Biochemist: The target is an N-acetyltransferase domain-containing protein from Roseateles: MGCAALTVRQSVDRARSLALIERAAAFEVTGGVTVNDLVNGCALFDVVDGEGRAVAAFALRVDQFEAGRQLSVTAAGGEGDNGATEAMAAWCERQAGEHIGARVLTCQTRRRGLVRRLERQGYRVTGYVLSKEI

The starting nanobody is: QVQLVESGGGLVQAGGSLRLSCAASGYTFSNYAMGWFRQAPGKEREGVAAMSGNGLLALYADSVKGRFTISRDKGKNTVYLQMDSLKPEDTATYYCAANNILGLDSDWDHWGQGTQVTVSS

Computed backbone of the complex, before any changes:
Amino acid sequence: MGCAALTVRQSVDRARSLALIERAAAFEVTGGVTVNDLVNGCALFDVVDGEGRAVAAFALRVDQFEAGRQLSVTAAGGEGDNGATEAMAAWCERQAGEHIGARVLTCQTRRRGLVRRLERQGYRVTGYVLSKEI
Amino acid sequence: QVQLVESGGGLVQAGGSLRLSCAASGYTFSNYAMGWFRQAPGKEREGVAAMSGNGLLALYADSVKGRFTISRDKGKNTVYLQMDSLKPEDTATYYCAANNILGLDSDWDHWGQGTQVTVSS
């Protein structure tokens, strides 16, 4: 067990949170959107270490569909802390169930390693995004 | 340009309730988050409660959780803050704000003029 536990807090410094997210923006599924596009309409959160330093940040949006509510992680990024993904996922799953009543929690990624990590946590690939340059 | 007008402030005894309203006018995007911030004399402005444009996600400062409730009218550009179990520490000027990102940081794009809330002991 490491000496620092990771926790999730609301963003307190928007510019810093956006900078952390931007570190991974080149790996978003479309490749053509900015961080500002991805976070529009979202709430920002930080993953912080035991010293209170933000090591990752992510953006959440809730949408209502006919089948129910959907919680989406629209963007995430960080400084390469291996525990941040798991902390973020666990926290988002609690919000989805306990506070939002979401039917599903979703994210998109081009990173195959992240897909495999999340599949071991019970996530399922449910689709693909296709693009063509015009 | 978006204009925000707060109302509903006043003087109330500790333990009492107030409901603040904020009406948005001018050009308004349906996706704007709206929120309430407060500033007491000599202190920095702090986020109190904020809500996403579709009303499905709300954030609260820890100091007000369980006591304050943010809401929005469906089909109107109005946001409300129901303040219950008020404490003298809640005394402040309350500002309505609008932004494209939902958060409790004070870096928001559009601000109202403020309404005074005073809680006497």
């Amino acid at each position: 067990m490491g000496c620092a536990a990771l926790t999730v807090r609301q963003s307190v410094d928007r510019a810093r949170s956006l900078a952390l997210i931007e570190r991974a923006a080149a790996f978003e599924v479309t490749g053509g959107v900015t961080v500002n596009d991805l976070v529009n309409g979202c709430a920002l959160f930080d993953v912080v270490d035991g010293e209170g330093r933000a090591v990752a940040a992510f953006a959440l949006r809730v949408d209502q569909f006919e089948a129910g509510r959907q919680l989406s992680v629209t963007a995430a990024g960080g400084e390469g802390d291996n525990g941040a993904t798991e902390a973020m996922a666990a926290w988002c799953e609690r919000q989805a169930g306990e506070h939002i009543g979401a039917r599903v929690l979703t994210c998109q990624t081009r990173r195959r390693g992240l897909v495999r990590r999340l599949e071991r946590q019970g996530y399922r690939v449910t689709g693909y995004v296709l693009s063509k340059e015009i | 340009q978006v204009q925000l007008v707060e109302s509903g402030g006043g003087l109330v005894q500790a333990g009492g309730s107030l409901r603040l309203s904020c009406a948005a006018s001018g050009y308004t995007f349906s996706n704007y988050a709206m929120g309430w911030f407060r500033q007491a004399p000599g202190k920095e402005r702090e986020g109190v409660a904020a809500m996403s444009g579709n009303g499905l996600l709300a954030l609260y400062a820890d100091s007000v959780k369980g006591r304050f409730t943010i809401s929005r009218d469906k089909g109107k550009n109005t946001v409300y803050l129901q303040m219950d179990s008020l404490k003298p520490e809640d005394t402040a000027t309350y500002y309505c704000a609008a932004n494209n990102i939902l958060g409790l940081d004070s870096d928001w794009d559009h601000w109202g003029q403020g309404t005074q809330v005073t809680v006497s002991s």

All structures and shifts in binding here are predictions, not measurements.

Numbering each chain sequentially, what does serine in place of the binder's Asp107 do?

Structural biologist: This CDR3 aspartate lies against target Arg14, forming a salt bridge and a backbone hydrogen bond. The variant comes out level in the prediction, so aspartate stays. Serine keeps only the hydrogen bond, suggesting this salt bridge adds little.

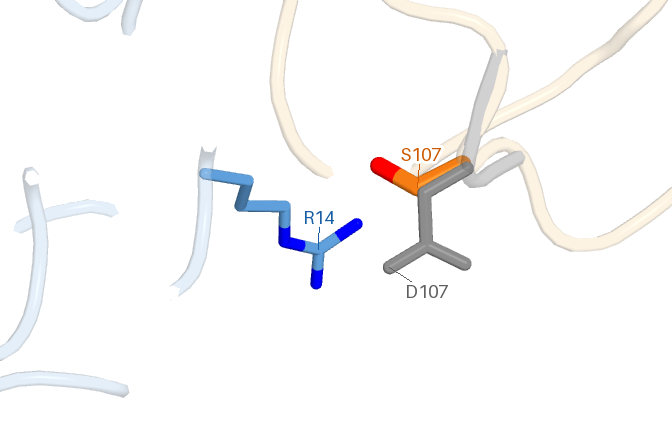
Serine (orange) in place of binder Asp107 (gray), beside target Arg14 (blue). Here and below, any dashes link polar atoms that lie close in one sampled model; the text goes by what most predictions agree on, which may be fewer bonds.

Biochemist: And valine in place of Asn99?

Structural biologist: Asn99, in CDR3, just grazes target Arg14. Valine is predicted to bind worse. No reliable pose emerges, but a nonpolar branch may be a poor neighbor for arginine's charge.

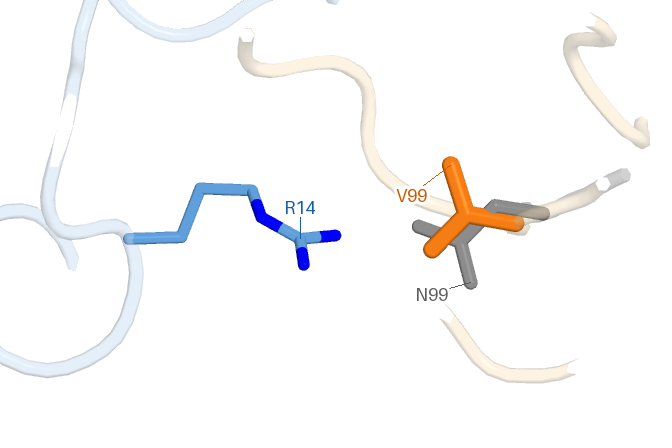
Valine in place of Asn99, with target Arg14.

Biochemist: What about aspartate in place of Leu57?

Structural biologist: Leu57, in CDR2, rests on Val62 in a target strand. The variant comes out far behind in the prediction. Its pose is uncertain, though putting charge against a hydrophobic surface is probably costly.

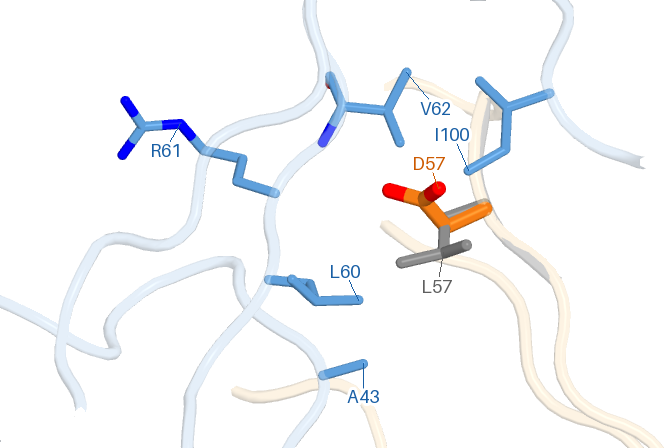
Aspartate in place of Leu57, overlaid on the earlier pose near target Ala43, Leu60 and Val62.

Biochemist: Tyrosine in place of Leu104?

Structural biologist: This CDR3 leucine leans on target Gln10. Tyrosine is far inferior by the score. There is no dependable pose; perhaps the ring is too bulky.

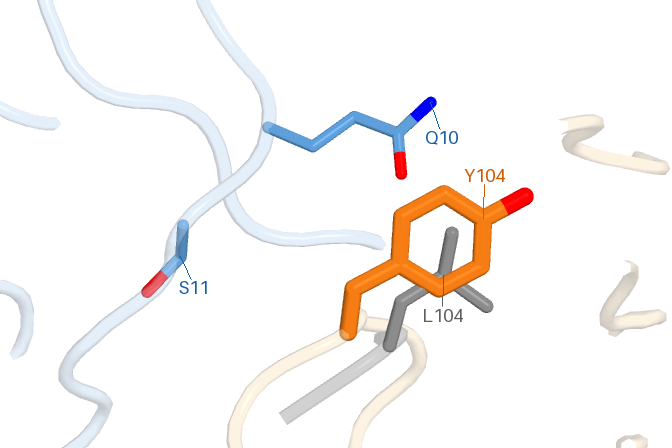
Tyrosine in place of Leu104, with target Gln10 and Ser11.

Biochemist: And serine in place of Leu104?

Structural biologist: Replacing the same contact with target Gln10, serine is predicted to bind worse. The pose is again unsettled, but serine may be too small to pack there.

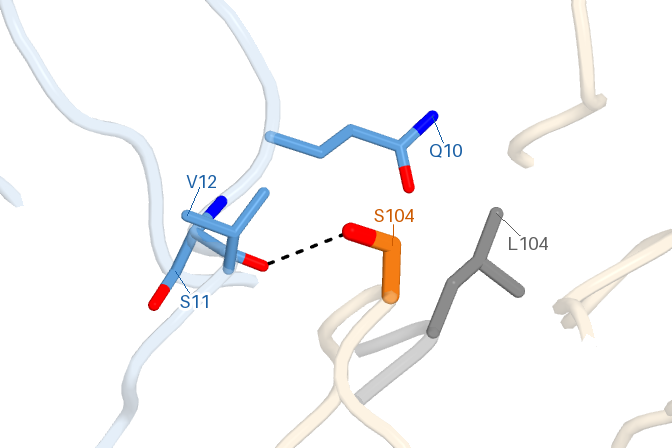
Serine in place of Leu104, with target Gln10, Ser11 and Val12.

Biochemist: What of glutamate in place of Asn99 with glutamine in place of Asn100?

Structural biologist: Asn99 skims target Arg14, while Asn100 hydrogen-bonds to the target loop at Asn40 and, backbone to backbone, Gly41. The pair roughly ties by the score and is not kept. Gln100 rests on Asn40 and retains the backbone bond. Glu99 gains packing and a salt bridge with Arg14 as binder Asp107 loses both, possibly an even trade.

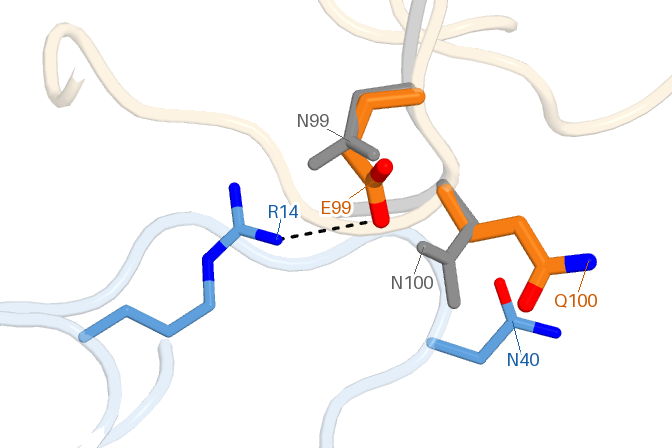
Glutamate and glutamine in place of Asn99 and Asn100, with target Arg14 and Asn40.

Biochemist: Phenylalanine in place of Leu57, plus isoleucine in place of Leu102?

Structural biologist: Leu57 touches target Val62; Leu102, in CDR3, covers target Ala43 and pairs backbones with Cys42. This variant comes out behind in the prediction. It has no trustworthy pose, and neither change can be blamed from this pair alone.

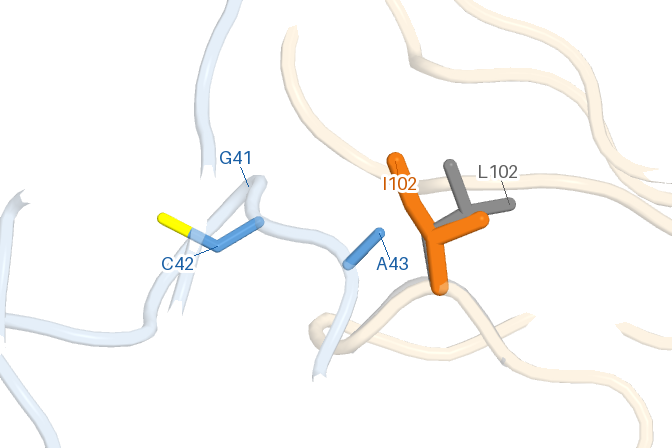
Isoleucine in place of Leu102, with target Gly41, Cys42 and Ala43.

Biochemist: How about isoleucine in place of Asn54?

Structural biologist: Asn54, in CDR2, hydrogen-bonds to the backbone of target Val62. Predicted binding is much worse. The pose is unclear, but isoleucine's side chain cannot make that bond, which likely matters.

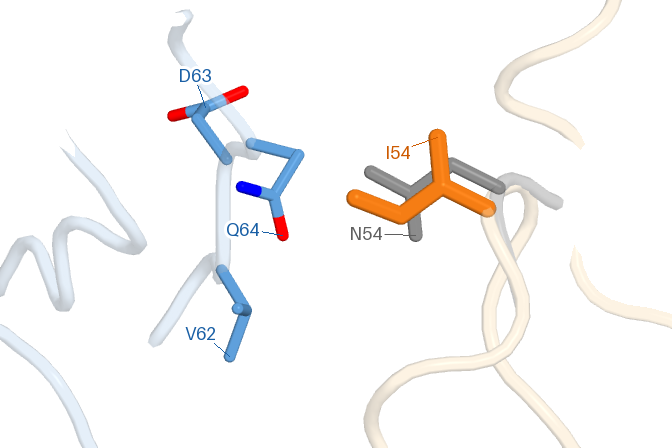
Isoleucine in place of Asn54, with target Val62, Asp63 and Gln64.

Biochemist: Serine in place of Leu57 and arginine in place of Asn100?

Structural biologist: The leucine meets target Val62, the asparagine target Asn40 and Gly41. By the score, the variant is far inferior, and it lacks a reliable pose. Lost hydrophobic packing at binder position 57 is plausible, though arginine may contribute.

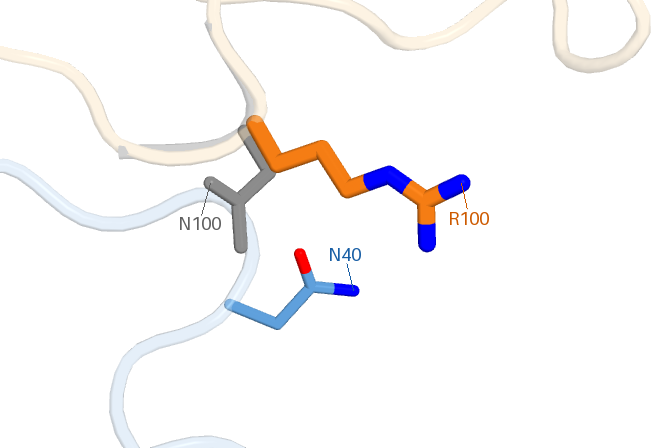
Arginine in place of Asn100, overlaid on the earlier pose near target Asn40.

Biochemist: Phenylalanine in place of Leu56, with isoleucine in place of Asn100?

Structural biologist: Leu56, in CDR2, lies across target Val62, Asp63 and Gln64, and Asn100 bonds to target Asn40 and Gly41. The prediction puts this variant behind. Without a settled pose, crowding by the ring and a lost hydrogen bond are only guesses.

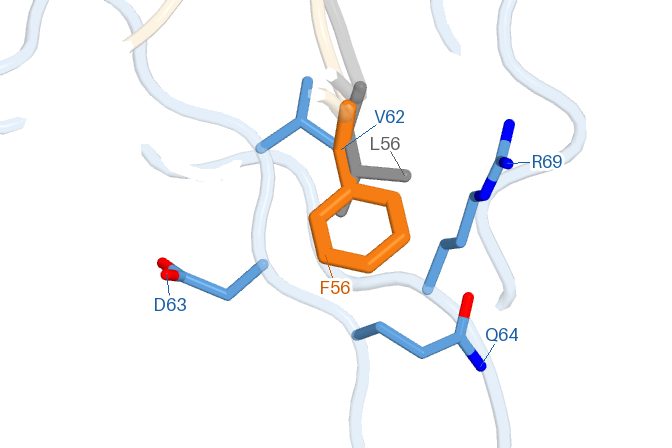
Phenylalanine in place of Leu56, with target Val62, Asp63, Gln64 and Arg69.

Biochemist: And aspartate in place of Asn99?

Structural biologist: Asn99 has only glancing contact with target Arg14. Aspartate is predicted to bind better, displacing the starting nanobody as the best design so far. It forms a salt bridge with Arg14, while binder Asp107 loses its bridge and packing there. Aspartate may place the charge better than glutamate, although that variant also changes Asn100.

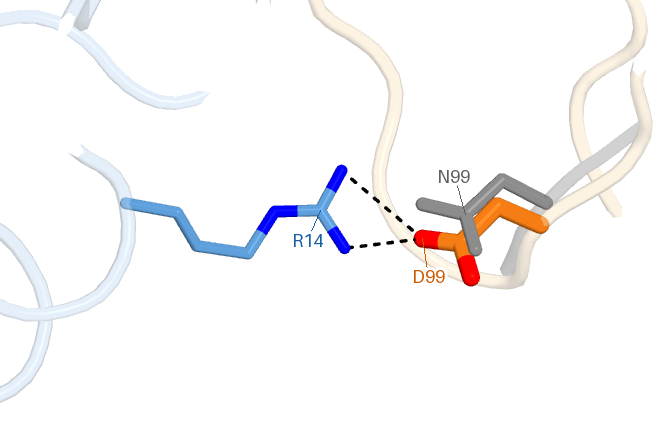
Aspartate in place of Asn99, with target Arg14.

Biochemist: On that design, asparagine in place of Ile101 and serine in place of Asp107?

Structural biologist: Ile101, in CDR3, nestles among target Arg14, Val39 and Leu44; Asp107 retains its backbone bond to Arg14. The variant is inferior by the score and is dropped. Asn101 touches Arg14 and bonds to target Gly41's backbone but leaves Val39 and Leu44, while Ser107 hardly reaches Arg14. Binder Asp99 and Asp105 both lose salt bridges to that arginine. Lost packing and charge pairing probably both count.

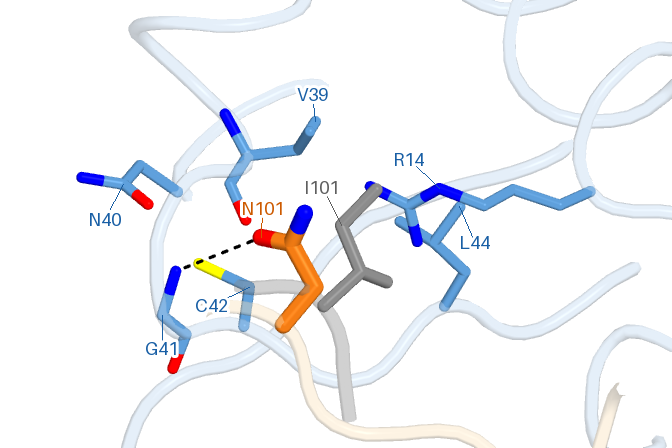
Asparagine in place of Ile101, with target Arg14, Val39, Gly41 and Leu44.

Biochemist: Histidine in place of Tyr32, and valine in place of Leu56?

Structural biologist: Tyr32, in CDR1, has no lasting target contact; Leu56 spans target Val62 to Gln64. In the prediction, the pair comes out behind the best design so far. His32 makes no steady contact either, and Val56 touches target Val62 and Arg69 but misses Asp63 and Gln64. Its shorter reach may be responsible, though histidine could matter indirectly.

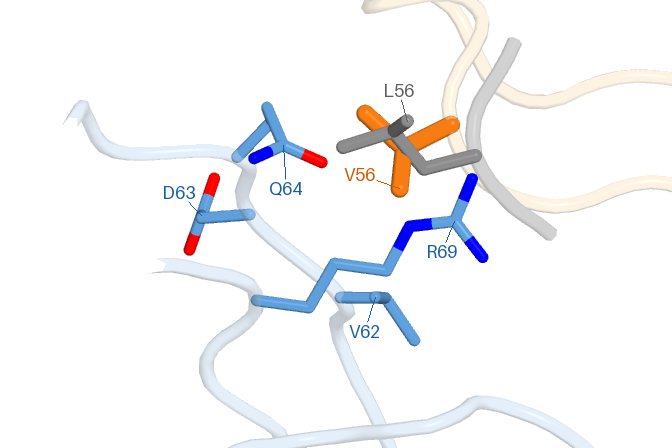
Valine in place of Leu56, with target Val62, Asp63, Gln64 and Arg69.

Biochemist: What about threonine in place of Gly103?

Structural biologist: This CDR3 glycine has no consistent contact with the target. Threonine is superior by the score and is carried forward. It hydrogen-bonds to target Arg14 and touches Leu44, its hydroxyl and methyl apparently suiting that mixed surface. Binder Leu102 gains a backbone bond with Leu44, and binder Asp105 bonds to Arg14's backbone. Binder Asp107 regains packing against Arg14 as Ile101 loses it.

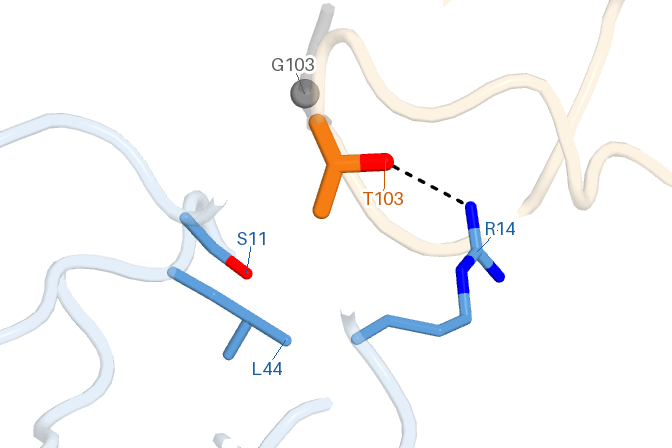
Threonine in place of Gly103, with target Ser11, Arg14 and Leu44.

Biochemist: Lysine in place of Asn100 together with asparagine in place of Leu104?

Structural biologist: Asn100 still bonds to target Asn40 and Gly41; Leu104 now only brushes target Gln10 and Ser11. The variant comes out ahead in the prediction, and both changes stay. Lys100 rests on Asn40 and keeps the Gly41 bond, while Asn104 meets Gln10 and pairs backbones with Ser11. Binder Thr103 adds packing against Ser11 and Arg14, and Asp105 shifts its packing from Arg14 to target Val12. A closer fit along this loop may explain the gain, but neither change earns sole credit.

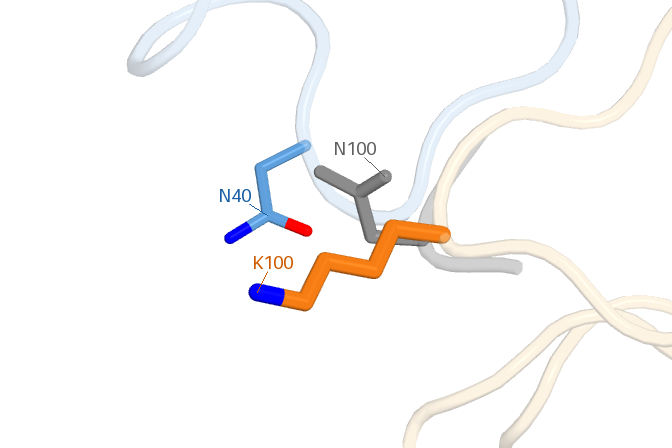
Lysine in place of Asn100, with target Asn40.

Biochemist: And isoleucine in place of Leu102, alone?

Structural biologist: Leu102 covers target Ala43 and pairs backbones with Cys42 and Leu44. Isoleucine is predicted to bind better and is kept. Those contacts persist, and binder Ile101 returns to target Arg14. The contacts explain little, but beta branching may favor the extended backbone this pairing needs. The earlier setback with this change may reflect its companion Phe57 or the different surrounding loop.

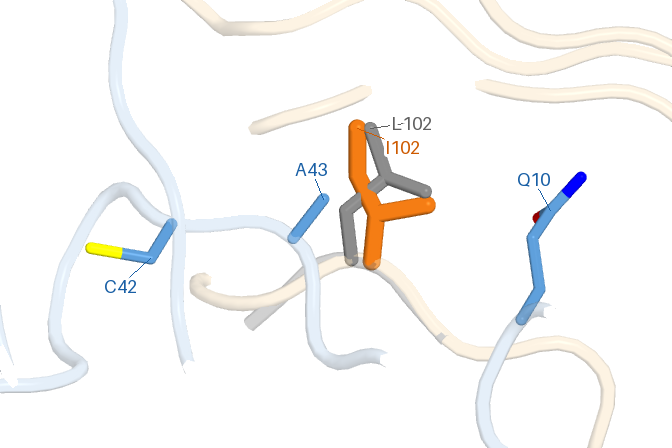
Isoleucine in place of Leu102, with target Gln10, Cys42 and Ala43.

Biochemist: Which design is best overall?

Structural biologist: The one carrying Asp99, Lys100, Ile102, Thr103 and Asn104. It has a confidently modelled interface and is predicted to bind far better than the start: QVQLVESGGGLVQAGGSLRLSCAASGYTFSNYAMGWFRQAPGKEREGVAAMSGNGLLALYADSVKGRFTISRDKGKNTVYLQMDSLKPEDTATYYCAADKIITNDSDWDHWGQGTQVTVSS

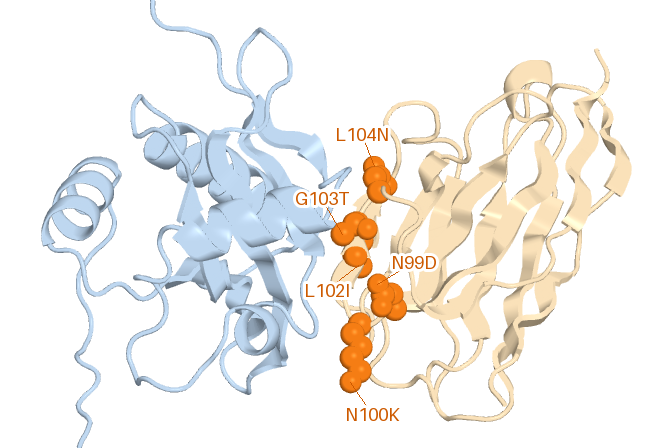
The final complex, with the target pale blue, the binder pale orange and changed side chains as orange spheres.

Biochemist: What does this target want from a binder?

Structural biologist: The predictions favor a CDR3 that pairs backbones with target Ser11, Gly41, Cys42 and Leu44 and surrounds target Arg14 with aspartates. Binder Asp99, Asp105 and Asp107 all form salt bridges there in the final model, though Asp107's seems dispensable at the start. Between them, the favored side chains are hydrophobic and beta-branched at 101 and 102, threonine at 103, and lysine at 100 together with asparagine at 104.

In CDR2, they favor keeping Asn54 to bond with target Val62's backbone, and Leu56 and Leu57 to pack along that strand. Binder Leu59 covers target Gln10 and Phe45, but no variant tests it.

The predictions argue against aspartate at binder position 57, isoleucine at 54, valine at 99, and tyrosine or serine at 104. Less certainly, since the changes come in pairs, they disfavor a polar residue at 101 and resizing the leucines at 56 and 57.